Side-chain changes in a nanobody modelled against a bacterial DUF503 protein

The nanobody covered a largely helical face of a bacterial DUF503 domain-containing protein, along with parts of the neighbouring loops and a strand. This surface mixed acidic and basic side chains with a short run of nonpolar ones. All structures and outcomes were computed rather than measured, with effects on binding predicted by evaluating modelled interfaces.

Target sequence: MPAHCGVMTIELRFPEAQTLKDKRQVLHSLLDRLAARFNLSVAETDGNDLHQRAAIALACVANSPEHCREVLDKALALVESEPRAMVLSVEKEVG

Starting nanobody sequence: QVQLVESGGGLVQAGGSLRLSCAASGNILDLNVMGWYRQTPGSQRELVATILRDRKTGAGNTNYVDSVKGRFTISGDNAKNTVYLQMSSLKPEDTAVYYCNLRDYDSSRSKRYDYWGQGTQVTVSS

Computed backbone of the complex, before any changes:
């Protein structure tokens, strides 16, 4: 069976963060939960110096494009269930 | 489509309790996030609590903002498509209009749907 790859980029805002430390606490907790619950690679890709913003990327491999989309949507739902973070934009590509 | 109906708001003394209900009807997808938001006049709505539901796995993971942890509990009744917010140890600063929200995730169409209820007033007097 051919392998399929899915990539998702999420731009986040942390409206209650007062410092970089406040943001990183929430962001790292979120990245850890994503990595623990899903077979995904996760990374912060932008906004390291901003106390209220970050971009993250998630990647998965599956045996169908639909399975990639399902995993990415479960990850997005987890991100959107986090009350300390707000999703500003989402881009997905599955190939 | 999906309709959300909130109930359970009202006036309560500080230290008291209320239970909010949000009944969802219509075609609700397997993967969804239901949550409670609150809003005071002149402010943006803020998220209070969420429950991430996955009907395929039976998952019901919950999250809370720090200001309500240990006082509020979000729970679901899948048989009734209803989500509850049990509010205890209420404080005057919890006074707000509380709104129910549903986010549905449709992987086959790569779409996310966002539904809101009409709101229910909670007033906590000192």
């Amino acid at each position: 069976m051919p392998a399929h790859c899915g990539v998702m980029t999420i731009e986040l805002r942390f409206p209650e963060a007062q410092t970089l430390k406040d943001k990183r606490q929430v962001l790292h907790s979120l990245l850890d939960r994503l990595a623990a619950r899903f077979n995904l690679s996760v990374a912060e890709t932008d906004g390291n110096d901003l106390h209220q913003r970050a971009a993250i990327a998630l990647a998965c491999v599956a045996n169908s494009p639909e399975h990639c989309r399902e995993v990415l949507d479960k990850a997005l739902a987890l991100v959107e269930s986090e009350p300390r973070a707000m999703v500003l934009s989402v881009e997905k590509e599955v190939g | 489509q999906v309709q959300l109906v909130e109930s359970g708001g009202g006036l309560v003394q500080a230290g008291g309790s209320l239970r909010l209900s949000c009944a969802a009807s219509g075609n609700i997808l397997d993967l969804n996030v239901m949550g409670w938001y609150r809003q005071t006049p002149g402010s943006q709505r803020e998220l209070v609590a969420t429950i991430l539901r996955d009907r395929k796995t039976g998952a019901g993971n919950t999250n809370y903002v720090d200001s309500v942890k240990g006082r509020f509990t979000i729970s679901g009744d899948n048989a009734k498509n209803t989500v509850y917010l049990q509010m205890s140890s209420l404080k005057p600063e919890d006074t707000a209009v509380y709104y129910c929200n549903l986010r549905d995730y449709d992987s086959s169409r790569s779409k996310r749907y966002d539904y809101w209820g009409q709101g229910t007033q909670v007033t906590v007097s000192s």

Residues were numbered sequentially along each chain, not by an antibody convention. In the starting model, the binder's CDR1 and CDR2 lay over the target from Asp73 to Ser81, its CDR3 reached from Arg69 to Glu80, and framework residues met the loop at Pro83. Each variant was built on the best design so far, called the incumbent, and compared with it.

The change Arg103Lys, in the binder's CDR3, was strongly favored by the calculation. Arginine had rested against the target's Glu80, and lysine did the same, keeping a positive charge beside the acid. The slimmer lysine may have fitted more easily at a site shared with the binder's Tyr105 and Arg112, but the contacts did not explain so large a gain. This variant became the incumbent.

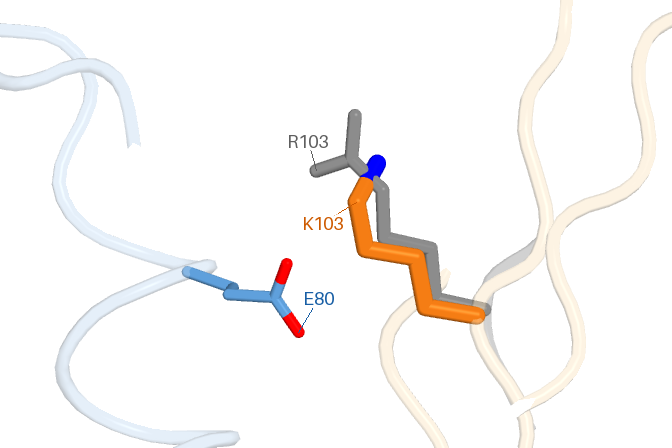
Arg103Lys beside the target's Glu80, with the old side chain in gray, the new one in orange and target residues in blue. Dashes in these pictures mark polar contacts in a single prediction; a bond that most other predictions lack is treated as absent in the text.

The calculation favored Ser110Asn, also in CDR3. Serine had only grazed the target's Arg69 and Lys92, whereas asparagine packed against Arg69 and formed a hydrogen bond to Lys92. Its amide reaches farther than a serine hydroxyl and can accept a hydrogen bond from lysine, which probably accounted for the improvement. Asn110 was carried forward with Lys103.

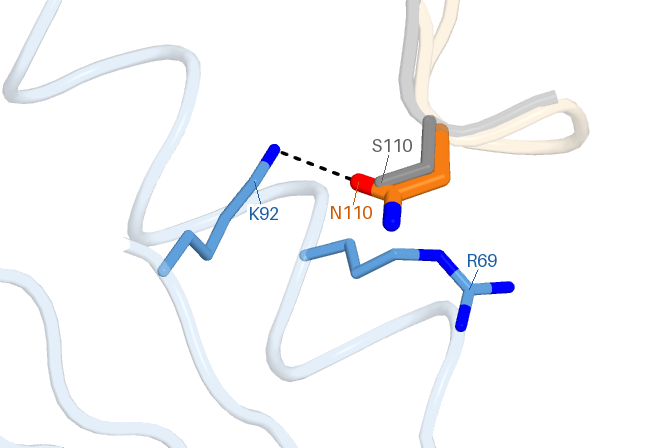
Ser110Asn with the target's Arg69 and Lys92.

Tyr105Leu, in CDR3, was strongly disfavored. The tyrosine had lain across the target's Asp73, Leu76 and Ala77 while hydrogen bonding to Glu80. With leucine, the complex could not be modelled reliably. Leucine is hydrophobic but has neither a flat ring nor a hydrogen-bonding group, suggesting that nonpolar character alone was insufficient here. The incumbent was retained.

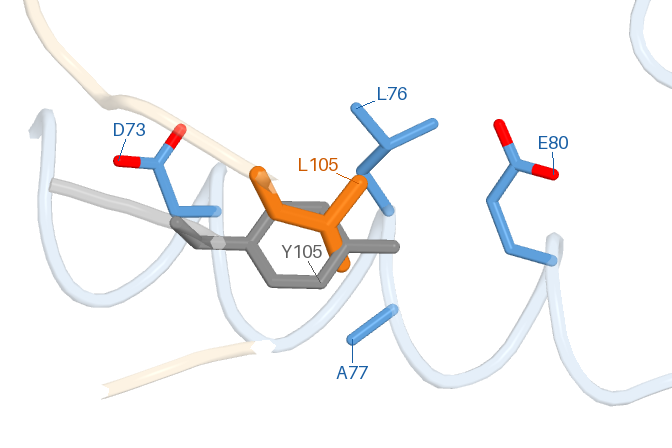
Tyr105Leu with the target's Asp73, Leu76, Ala77 and Glu80.

Tyr105Val was likewise heavily disfavored and was discarded. No dependable binding arrangement emerged. Valine is shorter than leucine and branches next to the backbone, so it presumably could neither cover the patch that tyrosine had occupied nor reach Glu80.

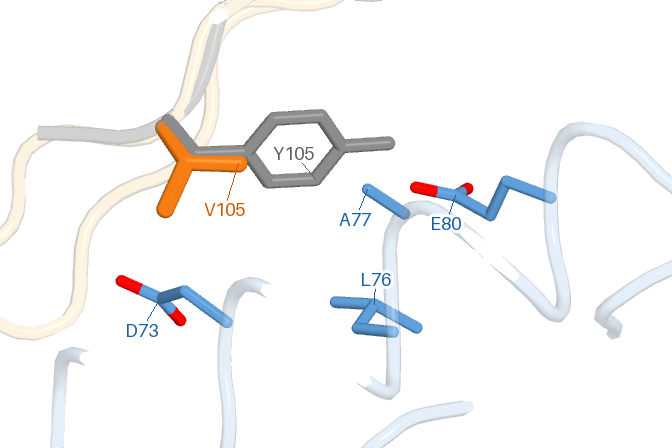
Tyr105Val, overlaid on the earlier design's pose, with the target's Asp73, Leu76, Ala77 and Glu80.

In CDR2, Leu52Ile was disfavored by a wide margin. Isoleucine kept leucine's packing on the target's Ala77 and Leu78 and also touched Ser81, but contacts shifted elsewhere. The binder's Asp54 lost its salt bridge to Lys74, and Tyr105 lost both its packing on Ala77 and its hydrogen bond to Glu80. New contacts appeared from the binder's Val33 to Glu80, Tyr105 to Val90 and Ser107 to Lys92, evidently without compensating. Moving the side-chain branch closer to the backbone may have altered how the whole nanobody sat on the helix. Leu52 was kept.

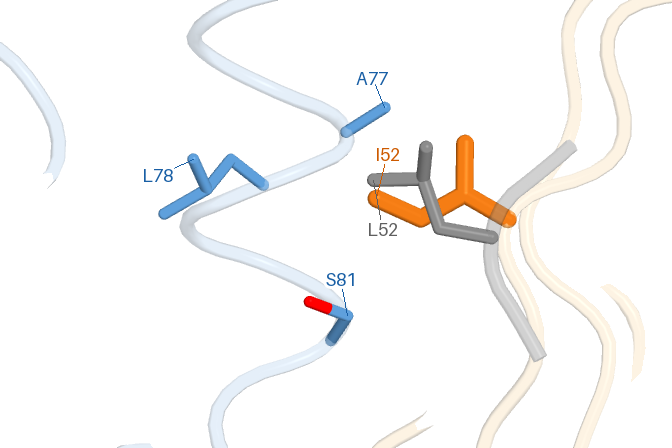
Leu52Ile with the target's Ala77, Leu78 and Ser81.

The calculation strongly disfavored Leu31Thr, in CDR1. Leucine had packed on the target's Asp73, Lys74 and Ala77, and threonine retained only Lys74. Charged residues such as lysine offer nonpolar stems for packing, and the shorter, more polar threonine apparently left much of this surface uncovered. The change was dropped.

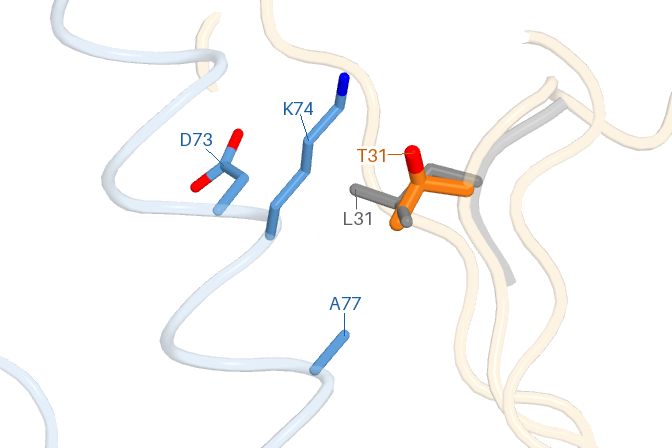
Leu31Thr with the target's Asp73, Lys74 and Ala77.

Tyr105Lys was strongly disfavored as well, and the incumbent stood. A lysine might in principle have paired with the target's Asp73 or Glu80, yet the model gave no trustworthy placement of the binder. A flexible, charged chain seemed a poor substitute for a ring lying on Leu76 and Ala77, even with acids on either side.

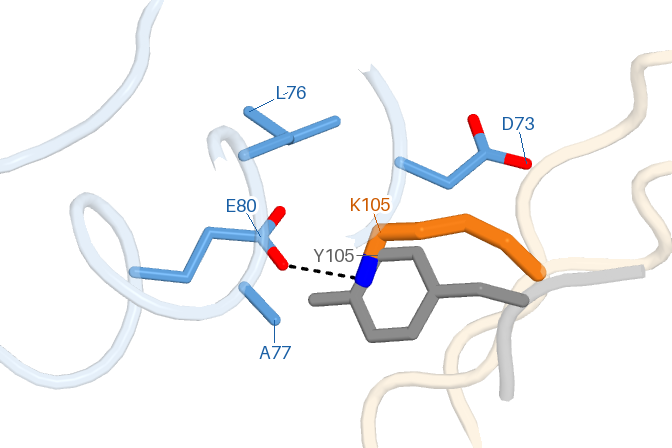
Tyr105Lys with the target's Asp73, Leu76, Ala77 and Glu80.

Made together, Leu52Ser in CDR2 and Ser107Gln in CDR3 were heavily disfavored. In the incumbent, Leu52 covered the target's Ala77 and Leu78, while Ser107 packed on Arg69 and Glu70 and hydrogen bonded to Asp73 and, through a backbone interaction, to Arg69. The variant could not be placed with confidence. It had both removed nonpolar bulk and enlarged a closely held residue, and this comparison could not separate the effects. Neither change was adopted.

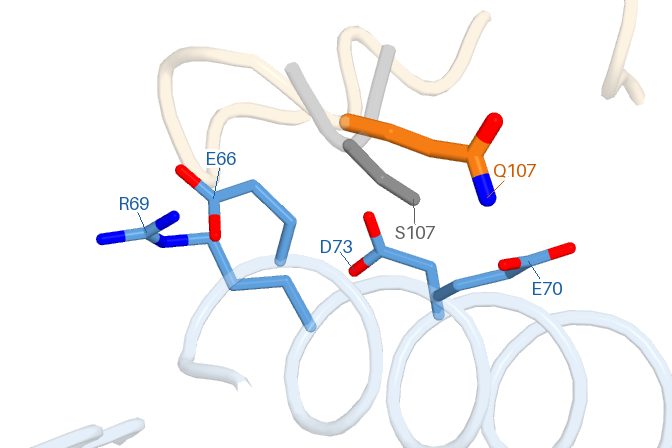
Ser107Gln, one change of the pair, with the target's Glu66, Arg69, Glu70 and Asp73.

Leu31Phe was disfavored, although less severely than threonine at the same CDR1 position. Phenylalanine preserved the packing on the target's Lys74 and Ala77 but lost Asp73. Taken together, the replacements suggested that hydrophobic bulk helped here and that leucine's shape matched the surface better than a rigid ring. Leucine remained in place.

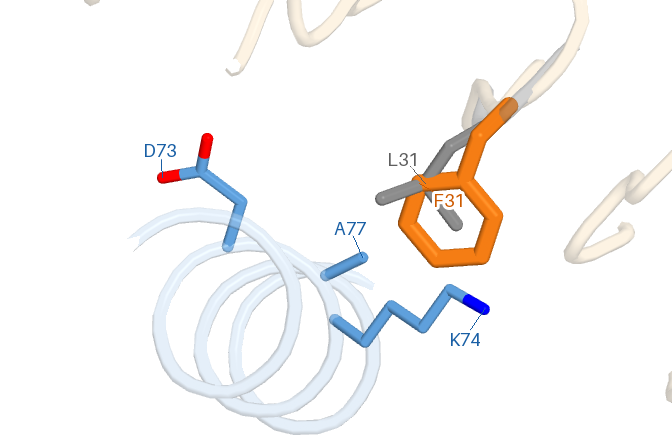
Leu31Phe with the target's Asp73, Lys74 and Ala77.

The CDR3 pair Ser107Glu and Arg112Lys was strongly disfavored by the calculation and was set aside. The incumbent had the Ser107 hydrogen bonds and a salt bridge from Arg112 to the target's Glu80, whereas the variant had no reliable modelled interface. Glutamate would bring negative charge close to the target's Glu70 and Asp73, and lysine would keep the charge of arginine but not its reach or forked hydrogen-bonding group. Either could have contributed.

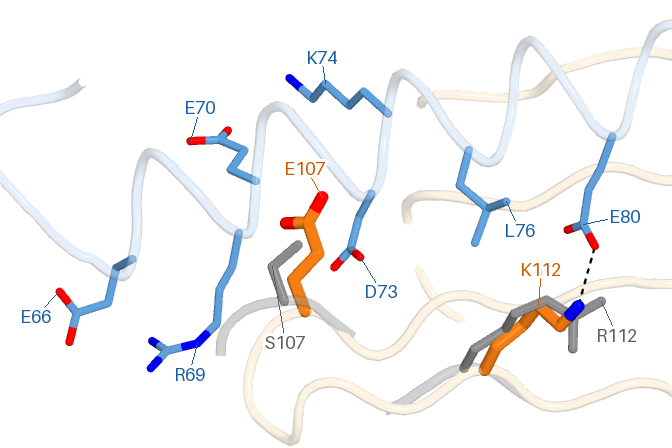
Ser107Glu and Arg112Lys with the target's Glu66, Arg69, Glu70, Asp73, Lys74, Leu76 and Glu80.

On its own, Ser107Gln was strongly disfavored, leaving the incumbent unchanged. Serine's close contacts with the target's Arg69, Glu70 and Asp73 gave way to an uncertain pose. Glutamine can form hydrogen bonds, so its greater length was the likelier difficulty. This change was thus sufficient to disrupt the model without Leu52Ser, whose separate effect remained unknown.

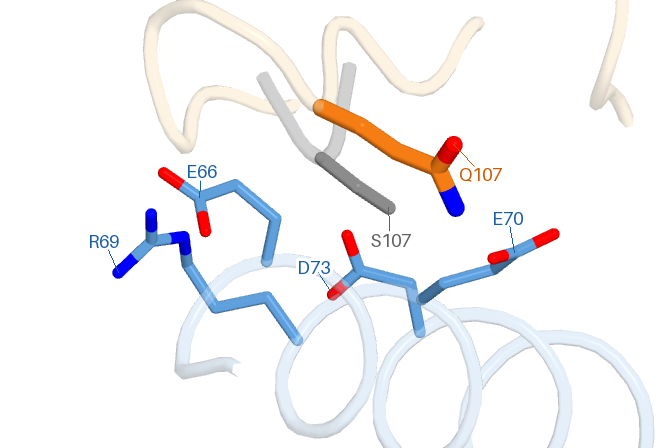
Ser107Gln with the target's Glu66, Arg69, Glu70 and Asp73.

Combining Tyr105Lys with Ser107Arg gave a variant that the calculation heavily disfavored. Both changes put positive charge where the original residues had met target acids, but no credible complex resulted. Because Tyr105Lys had already had this effect alone, the comparison showed only that arginine at position 107 did not rescue it. Both were discarded.

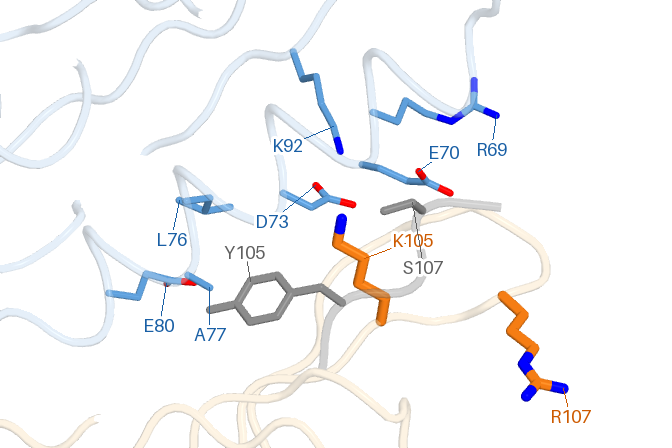
Tyr105Lys and Ser107Arg, overlaid on the earlier design's pose, with the target's Arg69, Glu70, Asp73, Leu76, Ala77, Glu80 and Lys92.

Lys103Tyr together with Arg112Ala, both in CDR3, was disfavored by a large margin. Lys103 had packed on the target's Glu80 and Arg112 had formed a salt bridge with it, and without them the binder's position was poorly defined. Removing the positive charges around this acid was a plausible cause, though crowding by the new tyrosine could not be excluded. The incumbent kept both basic residues.

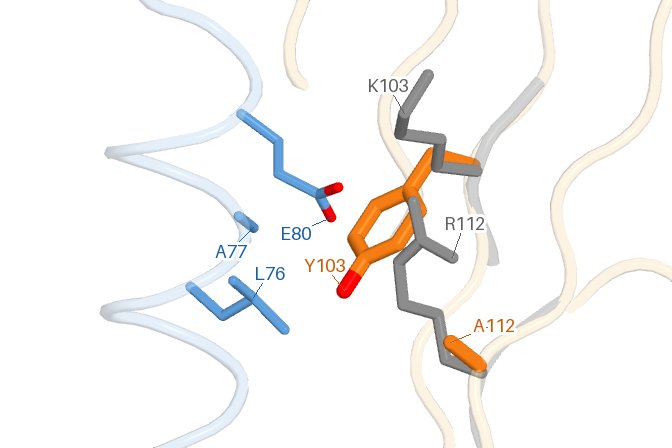
Lys103Tyr and Arg112Ala, overlaid on the earlier design's pose, with the target's Leu76, Ala77 and Glu80.

The calculation also strongly disfavored Tyr105His, which was not retained. Histidine offers both an aromatic ring and hydrogen bonding, but it too yielded no dependable pose. Its ring is smaller and more polar, and its reach shorter. The series at this position suggested a need for tyrosine's full span, with a broad ring on the helix and a hydroxyl extending to the target's Glu80.

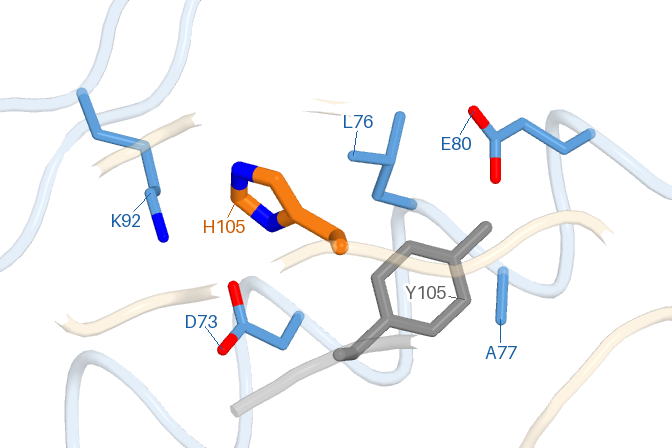
Tyr105His with the target's Asp73, Leu76, Ala77, Glu80 and Lys92.

Met34Val in CDR1, made with Asp104Gln in CDR3, was favored by the calculation. Neither position had a persistent contact with the target before or after, and the only gain was packing between the binder's framework Val65 and the target's Pro83. The effect was presumably indirect, perhaps through altered support for the loops or the removal of a negative charge near an acidic surface. Neither change could be credited alone, and both entered the incumbent.

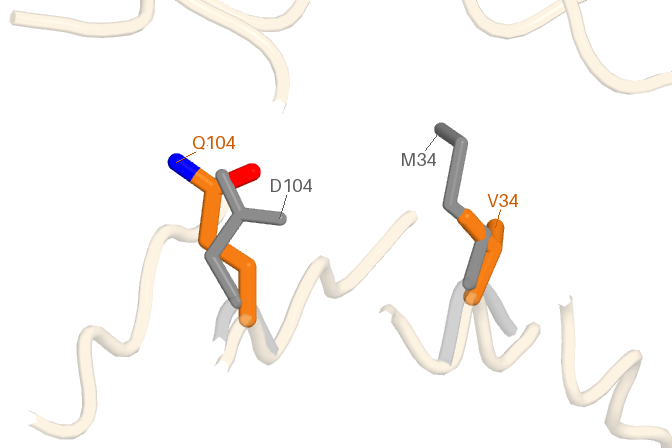
Met34Val and Asp104Gln, with no target residue near enough to be drawn.

Ser108His, in CDR3, was neither favored nor disfavored to any clear extent. Serine had brushed the target's Glu66 and Arg69, whereas histidine packed on Glu66 and hydrogen bonded to it. A polar contact at the rim of an interface competes with water, which may explain why it brought no evident predicted benefit. The incumbent kept Ser108.

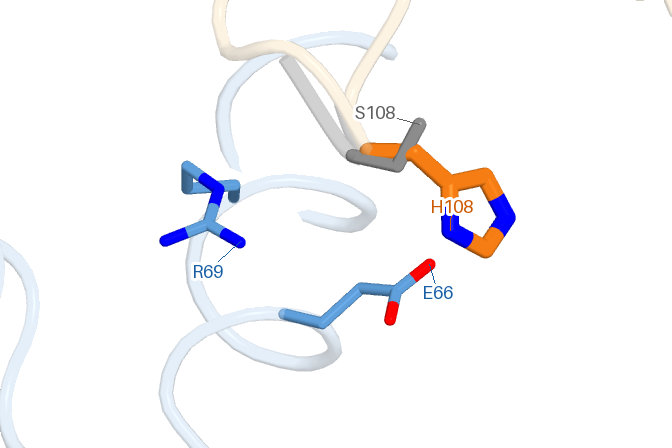
Ser108His with the target's Glu66 and Arg69.

Ser107Ala was strongly disfavored and was not adopted. Alanine made no lasting contact with the target, so the packing on Arg69 and Glu70 and the hydrogen bonds to Arg69 and Asp73 were all lost. The binder's framework Glu46 also no longer lay near the like-charged Glu16 of the target, but any relief was evidently outweighed. Since alanine differs from serine only in lacking the hydroxyl, small size alone appeared insufficient. The bond to Asp73 probably held this part of CDR3 against the helix.

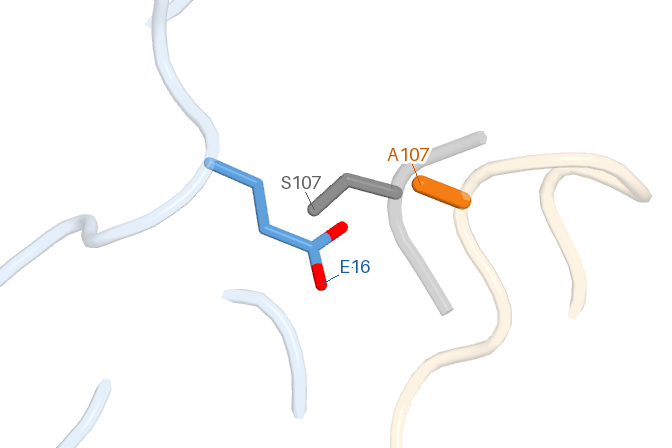
Ser107Ala, with the old binder overlaid on the new pose and the target's Glu16 drawn.

The best design overall carried Met34Val, Arg103Lys, Asp104Gln and Ser110Asn. The calculation strongly favored it over the starting nanobody, and its interface was predicted with confidence.

Final nanobody sequence: QVQLVESGGGLVQAGGSLRLSCAASGNILDLNVVGWYRQTPGSQRELVATILRDRKTGAGNTNYVDSVKGRFTISGDNAKNTVYLQMSSLKPEDTAVYYCNLKQYDSSRNKRYDYWGQGTQVTVSS

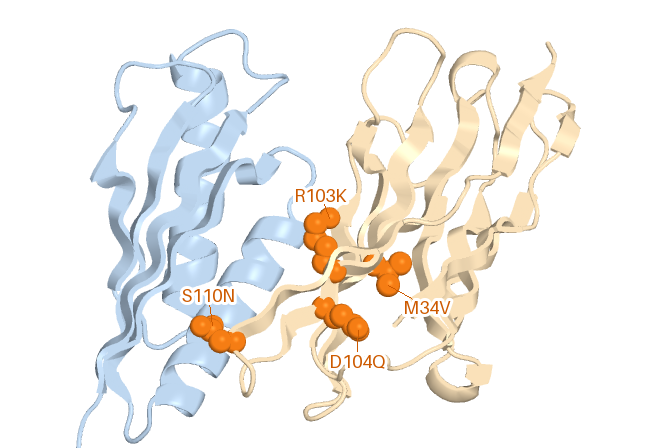
The whole final complex, with the target in pale blue, the binder in pale orange and side chains that differ from the start as orange spheres.

On this target, the predictions favored a binder that covered the nonpolar patch around Leu76, Ala77 and Leu78 and paired closely with the polar residues flanking it. Packing came from leucines at binder positions 31 and 52 and from tyrosine at 105, which also hydrogen bonded to the target's Glu80. Position 107 called for a small hydroxyl-bearing side chain directed at Asp73. Lysine was preferred to arginine at 103, alongside the Arg112 salt bridge to Glu80, and asparagine at 110 reached Lys92. Val34 and Gln104 were favored as a pair. The binder's Val33, Leu47, Thr50, Asn63 and Val65 completed the contact around Ala77, Ser81 and Pro83, but were not varied. The predictions argued against aliphatic, basic or smaller aromatic residues at 105, lengthening Ser107 or removing its hydroxyl, changing the shape of either packing leucine, and replacing both basic residues beside Glu80 with neutral ones.